The binder, a nanobody, covers a patch of helix and adjoining loops on a PAS fold-4 domain-containing protein from Bradyrhizobium. The patch mixes aromatic and small nonpolar side chains with polar and charged ones. All structures and binding effects here are predictions from computer-generated interfaces, not measurements.

Target sequence: MTSRFQREFETAVTPLLLVDPRPGLHIVESNHAYAAATMIDPSKVAGEKMFDVFPDNPDDPLADGVANLFASLRTVAQTGQPHAMAIQRYDVRSPNGGFVERYWQPLNSPVLNEAGDLAFILHRVVDVTALHVHRVSES

Starting nanobody: QVQLVESGGGLVQPRGSLRLSCAASGFTVRTAYTSWYRQAPGKEREMVSTIFGAAGNTNYSDSVKGRFTISRDNAKNTVYLHMNSLKPEDTAVYYCNAYTPYDEPWGQGTQVTVSS

Predicted complex (target, then binder):
């Protein structure tokens, strides 16, 4: 990973998570924006399995955030192409308790090594909860 | 325990049919990429078919398109491979594989033999 990439990743205002595409889907690194948006400590999640850190909300029996995100990451790994997901409900754990309702606009992109092989998946999200809730209340 | 158990293999005549079953335990097939692979003697293991996603999207290798159908029964937590118009070239050990958010279990395989 180049120093320019690393600086851009760390300073981006856009939430970014770097994921190992191999079985386990371990978090390589979270930028500051992603950690803030998902209410995690970025120093404590590196190396953890992403779906252990971000499980579905257990109080929502219809939650499908894990399944949908996993399918998208697999698509990127299999095709080598970016995959823009539809808006996803994916609740996040609050430091103060429970799960908080969130809606996201994800884009998952391949990151290739110098040999051209898939090295990572870059998971970018935008929190669209305010826009989604506003749109529903107007209908 | 995460486990995959294949069944339904056997000896069949050309143009015959078989149904393979892959029973899963310890995870939910609805949330997995579940695939059939096969390995003929002296050849590399190859993907045959995959089923994934809540809608049950499917994918097939060119060598089996139109002859094989993958399906899923979420209530039984089982994936099937319906094999029709079997050819001697389909002779192989068939393996079930799942790629889940957490791991990648493999079954032990079931032999399919199509008489020449």

Residues are numbered sequentially along each chain, not by an antibody scheme. The target's site comprises helical residues Phe51, Asp52, Asp64, Val66, Ala67, Asn68, Phe70, Ala71 and Arg74, and loop residues Pro23, Gly24, Leu25 and Lys49. Every edit is made on the nanobody's running best, initially the starting design, for which no reliable bound position is predicted.

## Trial 1

What does Tyr102→Gln, in the binder's CDR3 loop, do?

Result: It is predicted to diminish binding. Neither the aromatic ring nor the flexible amide yields a dependable docking, so contacts cannot explain the drop.

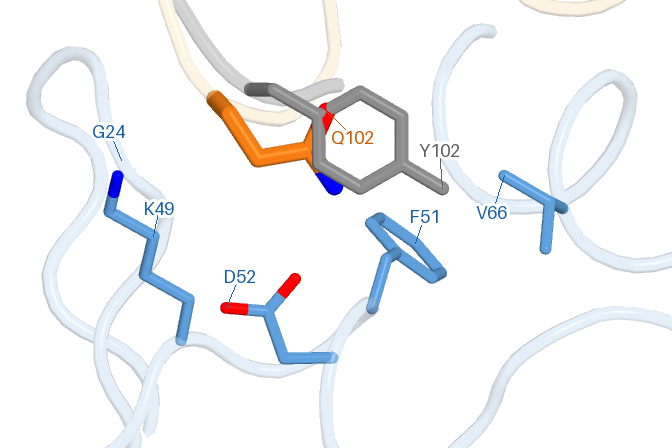
Tyr102→Gln near target Lys49 and Phe51, with the old side chain gray, the new one orange and target residues blue. Dashes in these pictures mark polar contacts in a single prediction; the text goes by what most predictions agree on, which may be fewer bonds.

## Trial 2

How does the CDR3 pair Tyr99→Glu/Tyr102→Gly fare?

Result: The pair comes out behind in the prediction. Two rings give way to an acid and a residue with no side chain, but the binder's placement stays uncertain and neither edit can be singled out.

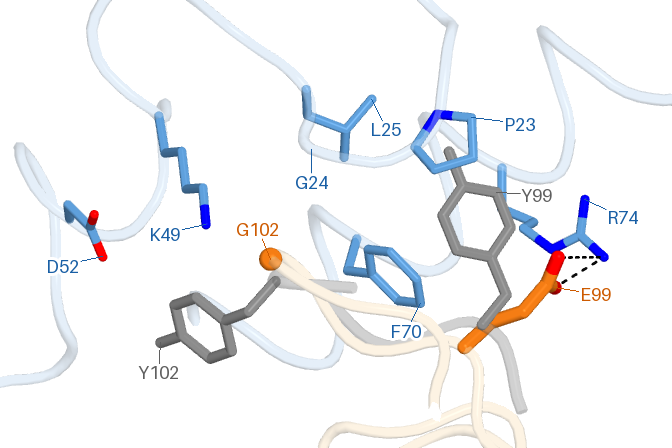
Tyr99→Glu/Tyr102→Gly near target Pro23, Lys49, Phe70 and Arg74.

## Trial 3

What about Tyr99→Asp on its own?

Result: This edit is predicted to boost binding greatly. Where the tyrosine design has no settled position, Asp99 forms a salt bridge with target Arg74, and the charge pairing plausibly anchors CDR3. Glu99 in trial 2 is also acidic, but its greater length or the accompanying glycine may get in the way. The Asp99 design becomes the running best.

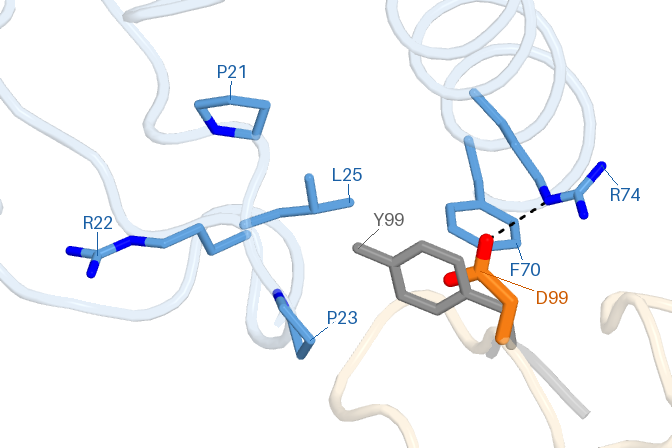
Tyr99→Asp near target Pro23, Phe70 and Arg74.

## Trial 4

What follows from Tyr33→Pro in CDR1?

Result: The design falls far behind in the prediction. Tyr33 rests against target Phe70 and Arg74, and with proline the binder no longer docks reliably. Lost contact or a constrained backbone may be responsible in this sequence context.

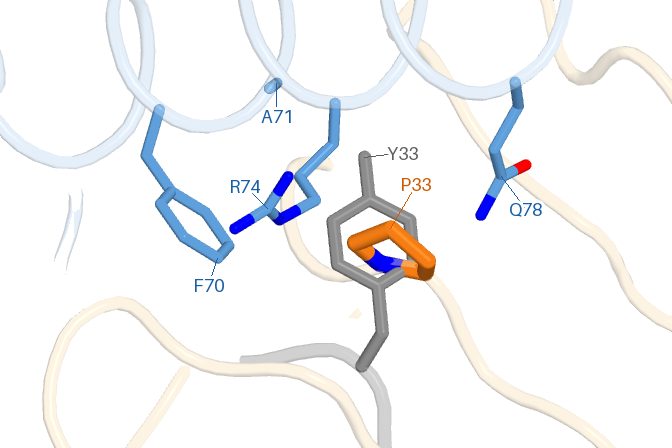
Tyr33→Pro near target Phe70, Ala71 and Arg74.

## Trial 5

How does Asp103→Glu, lengthening a CDR3 acid, turn out?

Result: Predicted binding diminishes sharply. Asp103 only grazes target Pro23 and Gly24, yet glutamate leaves the complex ill defined. Such light contact does not explain the loss, though the shorter acid may help shape the loop.

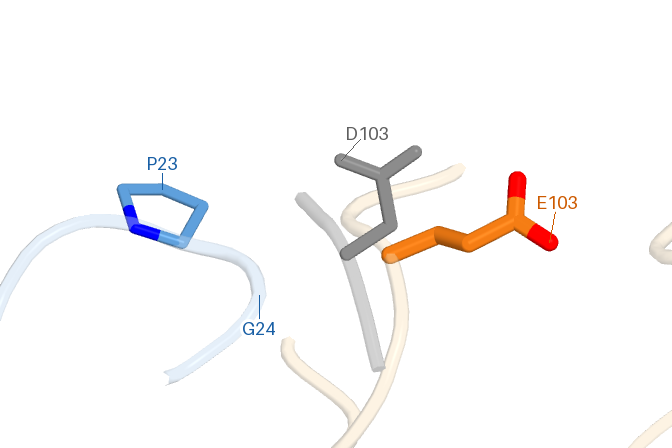
Asp103→Glu beside target Pro23 and Gly24.

## Trial 6

What is the effect of Asp99→Pro/Tyr102→Met in CDR3?

Result: Together they are predicted to diminish binding greatly. In the running best, Asp99 pairs with target Arg74, while Tyr102 lies against target Phe51 and makes a backbone hydrogen bond with target Lys49. The variant lacks both the charge and the ring and has no trustworthy docking. Either edit could be the cause.

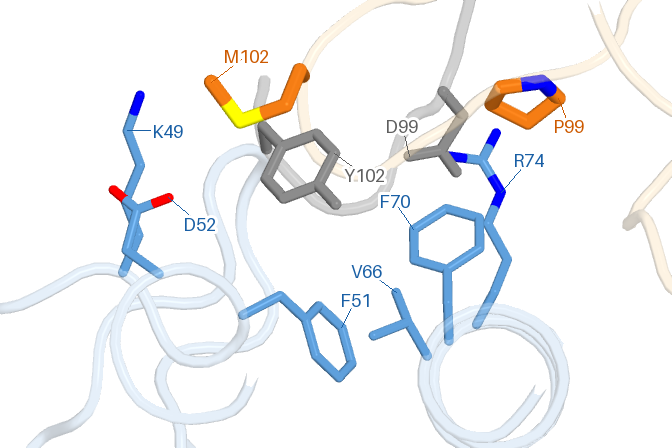
Asp99→Pro/Tyr102→Met near target Lys49, Phe51 and Arg74.

## Trial 7

What does Asn57→Ser do in CDR2?

Result: The prediction is essentially unchanged. Neither small polar residue keeps steady contact with the target, which fits a position outside the interface. The running best retains Asn57.

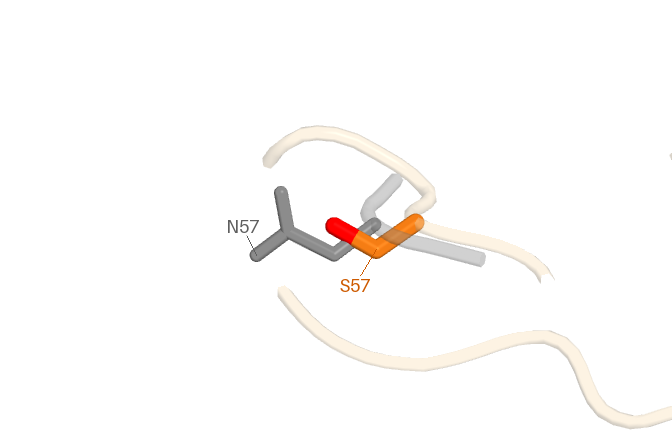
Asn57→Ser, with no target residue close enough to draw.

## Trial 8

How does Tyr102→Thr fare in CDR3?

Result: It comes out far behind in the prediction. Thr102 touches target Gly24, giving up tyrosine's contacts with target Phe51 and Lys49. Binder Pro101 also loses target Val66, and binder Glu104 loses target Pro23.

New hydrogen bonds run from binder Arg30 to the backbone of target Ala63, and between the backbones of binder Pro101 and target Gly24. They apparently cannot make up for the lost interactions, suggesting that a large ring suits this spot.

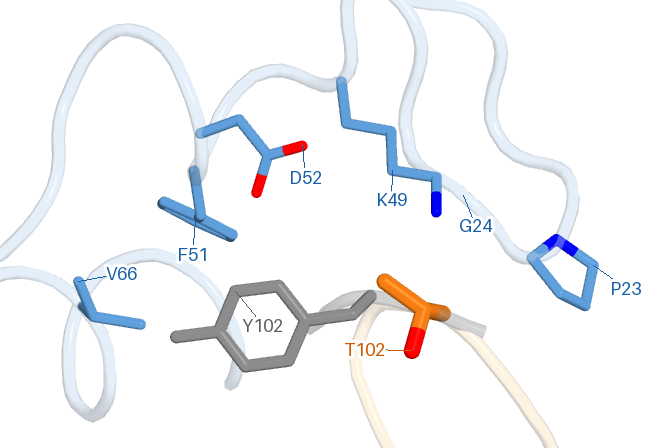
Tyr102→Thr near target Gly24, Lys49 and Phe51.

## Trial 9

What happens with Pro101→Leu in CDR3?

Result: A large drop in binding is predicted. Pro101 nestles against target Phe51, Val66 and Phe70, whereas the leucine design finds no clear seat. Leucine is also nonpolar, so its bulk or freer backbone may be the problem.

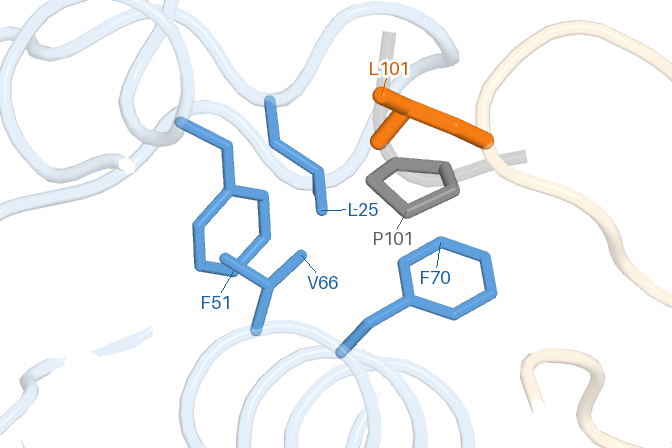
Pro101→Leu near target Phe51, Val66 and Phe70.

## Trial 10

What about Thr100→Ala, one position earlier in CDR3?

Result: The prediction puts it far behind. Thr100 merely brushes target Phe70, but with alanine the docking becomes uncertain. That contact alone does not account for the loss; threonine's branch or hydroxyl may support the loop.

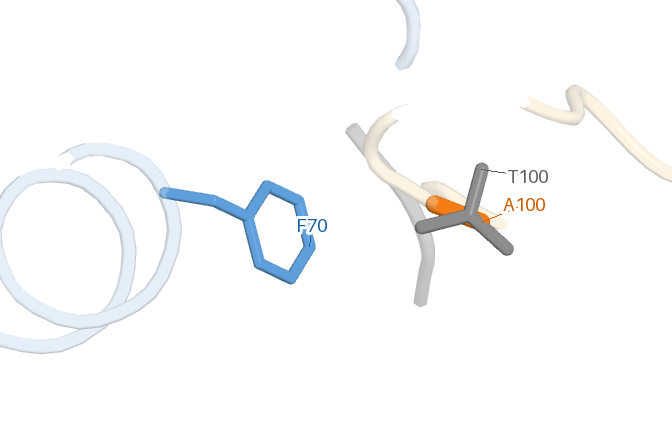
Thr100→Ala beside target Phe70.

## Trial 11

How do Tyr33→Leu/Asp99→Phe, in CDR1 and CDR3, perform together?

Result: They are predicted to diminish binding steeply. Tyr33's contacts with target Phe70 and Arg74 and Asp99's salt bridge give way to an unresolved interface. Phenylalanine cannot balance arginine's charge, a plausible cause, but the edits are not separated here.

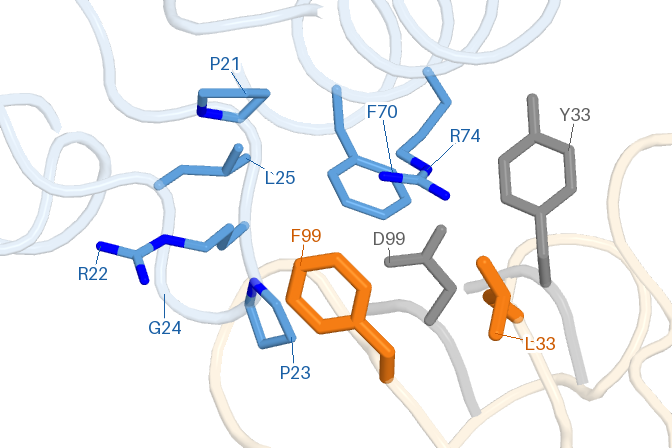
Tyr33→Leu/Asp99→Phe near target Pro23, Phe70 and Arg74.

## Trial 12

What does Thr100→Asp do in CDR3?

Result: This design lands far behind in the prediction. Threonine's light touch on target Phe70 is replaced by no dependable placement. Charge may be unwelcome beside that ring, but neutral alanine also fares badly, pointing to something specific to threonine.

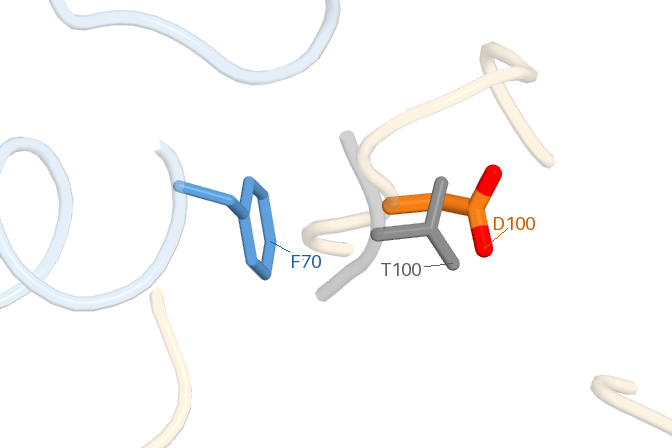
Thr100→Asp beside target Phe70.

## Trial 13

How does Pro101→Gly turn out in CDR3?

Result: Binding is predicted to diminish greatly. Glycine removes the ring that meets target Phe51, Val66 and Phe70, and the binder loses its defined position. Reduced nonpolar surface and a floppier loop could both contribute.

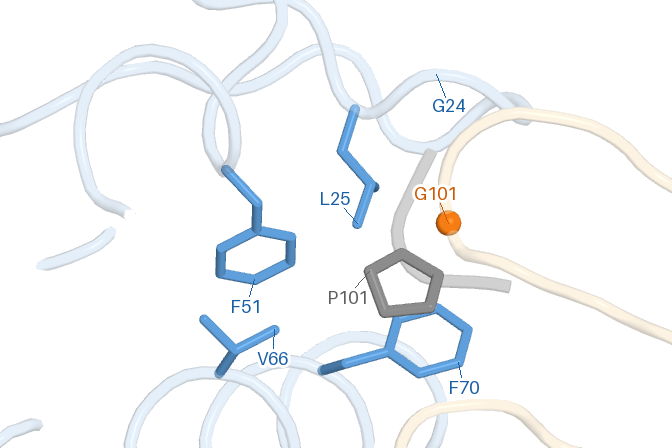
Pro101→Gly near target Phe51, Val66 and Phe70.

## Trial 14

And Pro101→Val at the same position?

Result: Valine comes out far behind in the prediction. Although near proline in size, it gives no convincing fit against target Phe51, Val66 and Phe70. Taken with leucine and glycine, this suggests that proline's ring shape and backbone restraint matter more than size or greasiness alone.

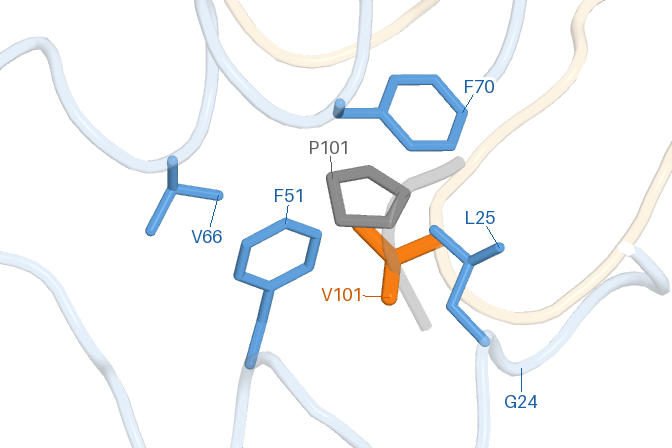
Pro101→Val near target Phe51, Val66 and Phe70.

## Trial 15

What is the effect of Tyr33→Val in CDR1?

Result: Predicted binding stays about level. Val33 keeps contact with target Arg74 but not Phe70, and the binder shifts. Binder Thr31 now meets target Ala71, and binder Phe52 reaches target Thr75 and Gln78, while binder Tyr102 loses its hydrogen bond with target Lys49. Gains and losses seem to cancel, and the running best keeps Tyr33.

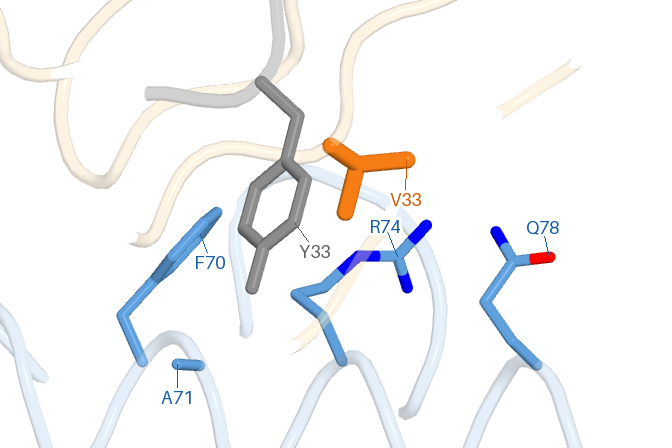
Tyr33→Val near target Phe70, Ala71, Arg74 and Gln78.

## Trial 16

How does Phe52→Ser fare in CDR2?

Result: It is predicted to boost binding. Neither Phe52 in the running best nor its replacement touches the target consistently, so contacts do not explain the gain. Removing a bulky ring might let nearby loops settle differently. Ser52 joins Asp99 in the running best.

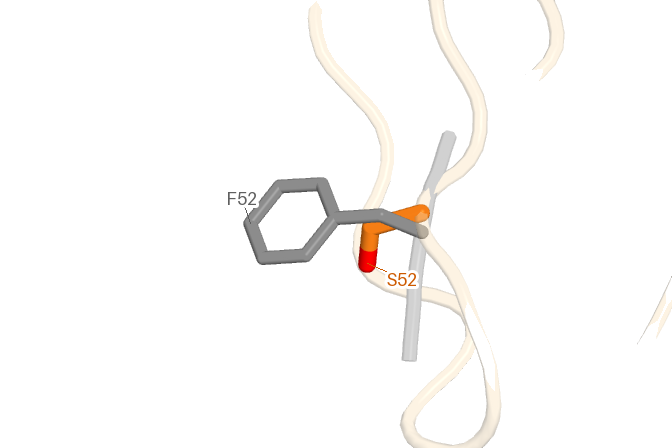
Phe52→Ser, with no target residue close enough to draw.

## Trial 17

What does Asn57→Ser do now that CDR2 carries Ser52?

Result: It makes no appreciable difference to the prediction. Position 57 still has no lasting contact with the target in either form, and the running best stays as it is.

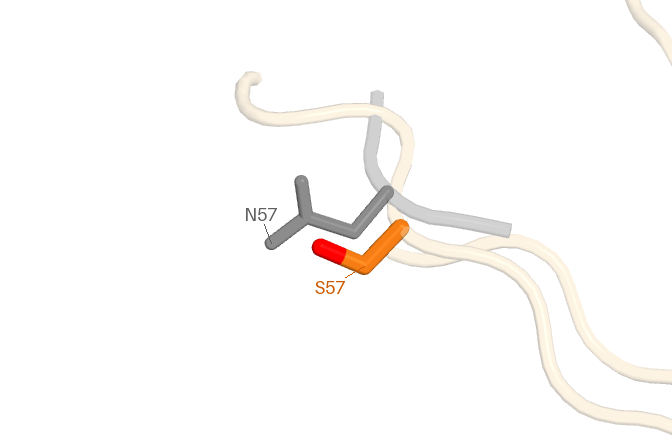
Asn57→Ser, with no target residue near enough to show.

## Trial 18

What happens with Tyr33→Pro/Asn57→Ser, in CDR1 and CDR2?

Result: The pair comes out ahead in the prediction and becomes the running best. Pro33 only skims target Phe70, where tyrosine leans on both Phe70 and Arg74, and Ser57 makes no steady contact. Elsewhere in CDR1, binder Arg30 gains a hydrogen bond to target Asn68, while binder Thr31 gains one to the backbone of target Ala67 and settles against target Ala71.

A smaller residue at 33 may let CDR1 approach the helix. Yet Pro33 fares badly in trial 4, without Ser52 and Ser57, and Ser57 alone is neutral, so the gain appears to depend on the combination.

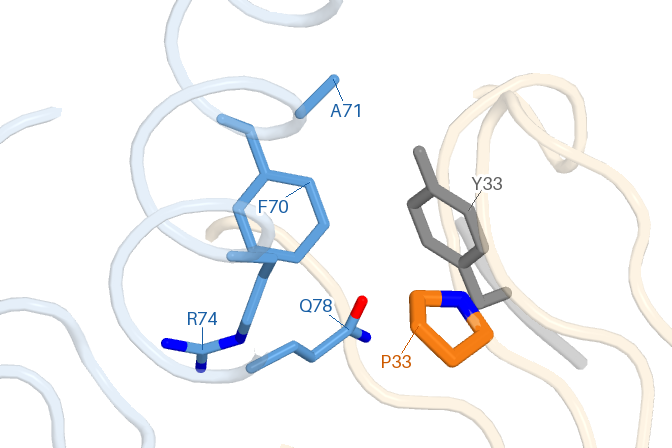
Tyr33→Pro near target Phe70, Ala71 and Arg74.

## The overall best design

The best design carries Tyr33→Pro/Phe52→Ser/Asn57→Ser/Tyr99→Asp. It comes out far ahead of the start in the prediction, with moderate confidence in its modelled interface.

Final nanobody: QVQLVESGGGLVQPRGSLRLSCAASGFTVRTAPTSWYRQAPGKEREMVSTISGAAGSTNYSDSVKGRFTISRDNAKNTVYLHMNSLKPEDTAVYYCNADTPYDEPWGQGTQVTVSS

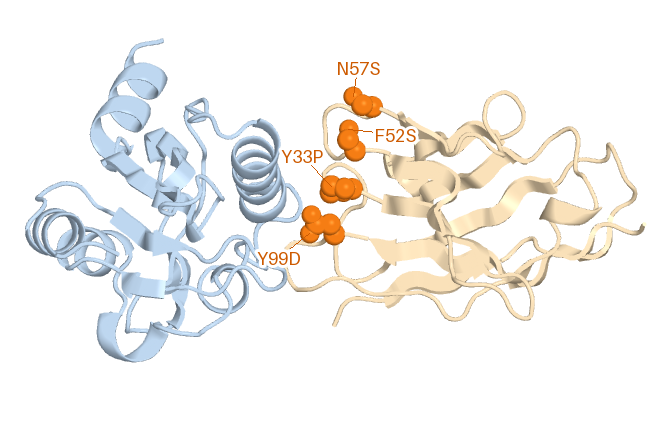
The final complex, with the target pale blue, the binder pale orange and side chains that differ from the start as orange spheres.

## What this target wants

The predictions favor a CDR3 with a short acid at 99 to pair with target Arg74, proline at 101 against target Phe51, Val66 and Phe70, and tyrosine at 102 beside target Phe51 and Lys49. Binder Glu104 adds contact with target Pro23. Thr100 and Asp103 are preferred over the replacements tried, despite their light contacts.

In CDR1, the final model uses the hydrogen-bonding side chains Arg30 and Thr31 along target Ala67, Asn68 and Ala71, though neither position is tested directly. Serine is favored over phenylalanine at binder position 52, and proline at 33 is favored only in the design that also has Ser52 and Ser57.

The predictions argue against removing the acid at 99, swapping Pro101 for another nonpolar or flexible residue, giving up the ring at 102, or assuming that a CDR3 residue is free to change because it makes little contact.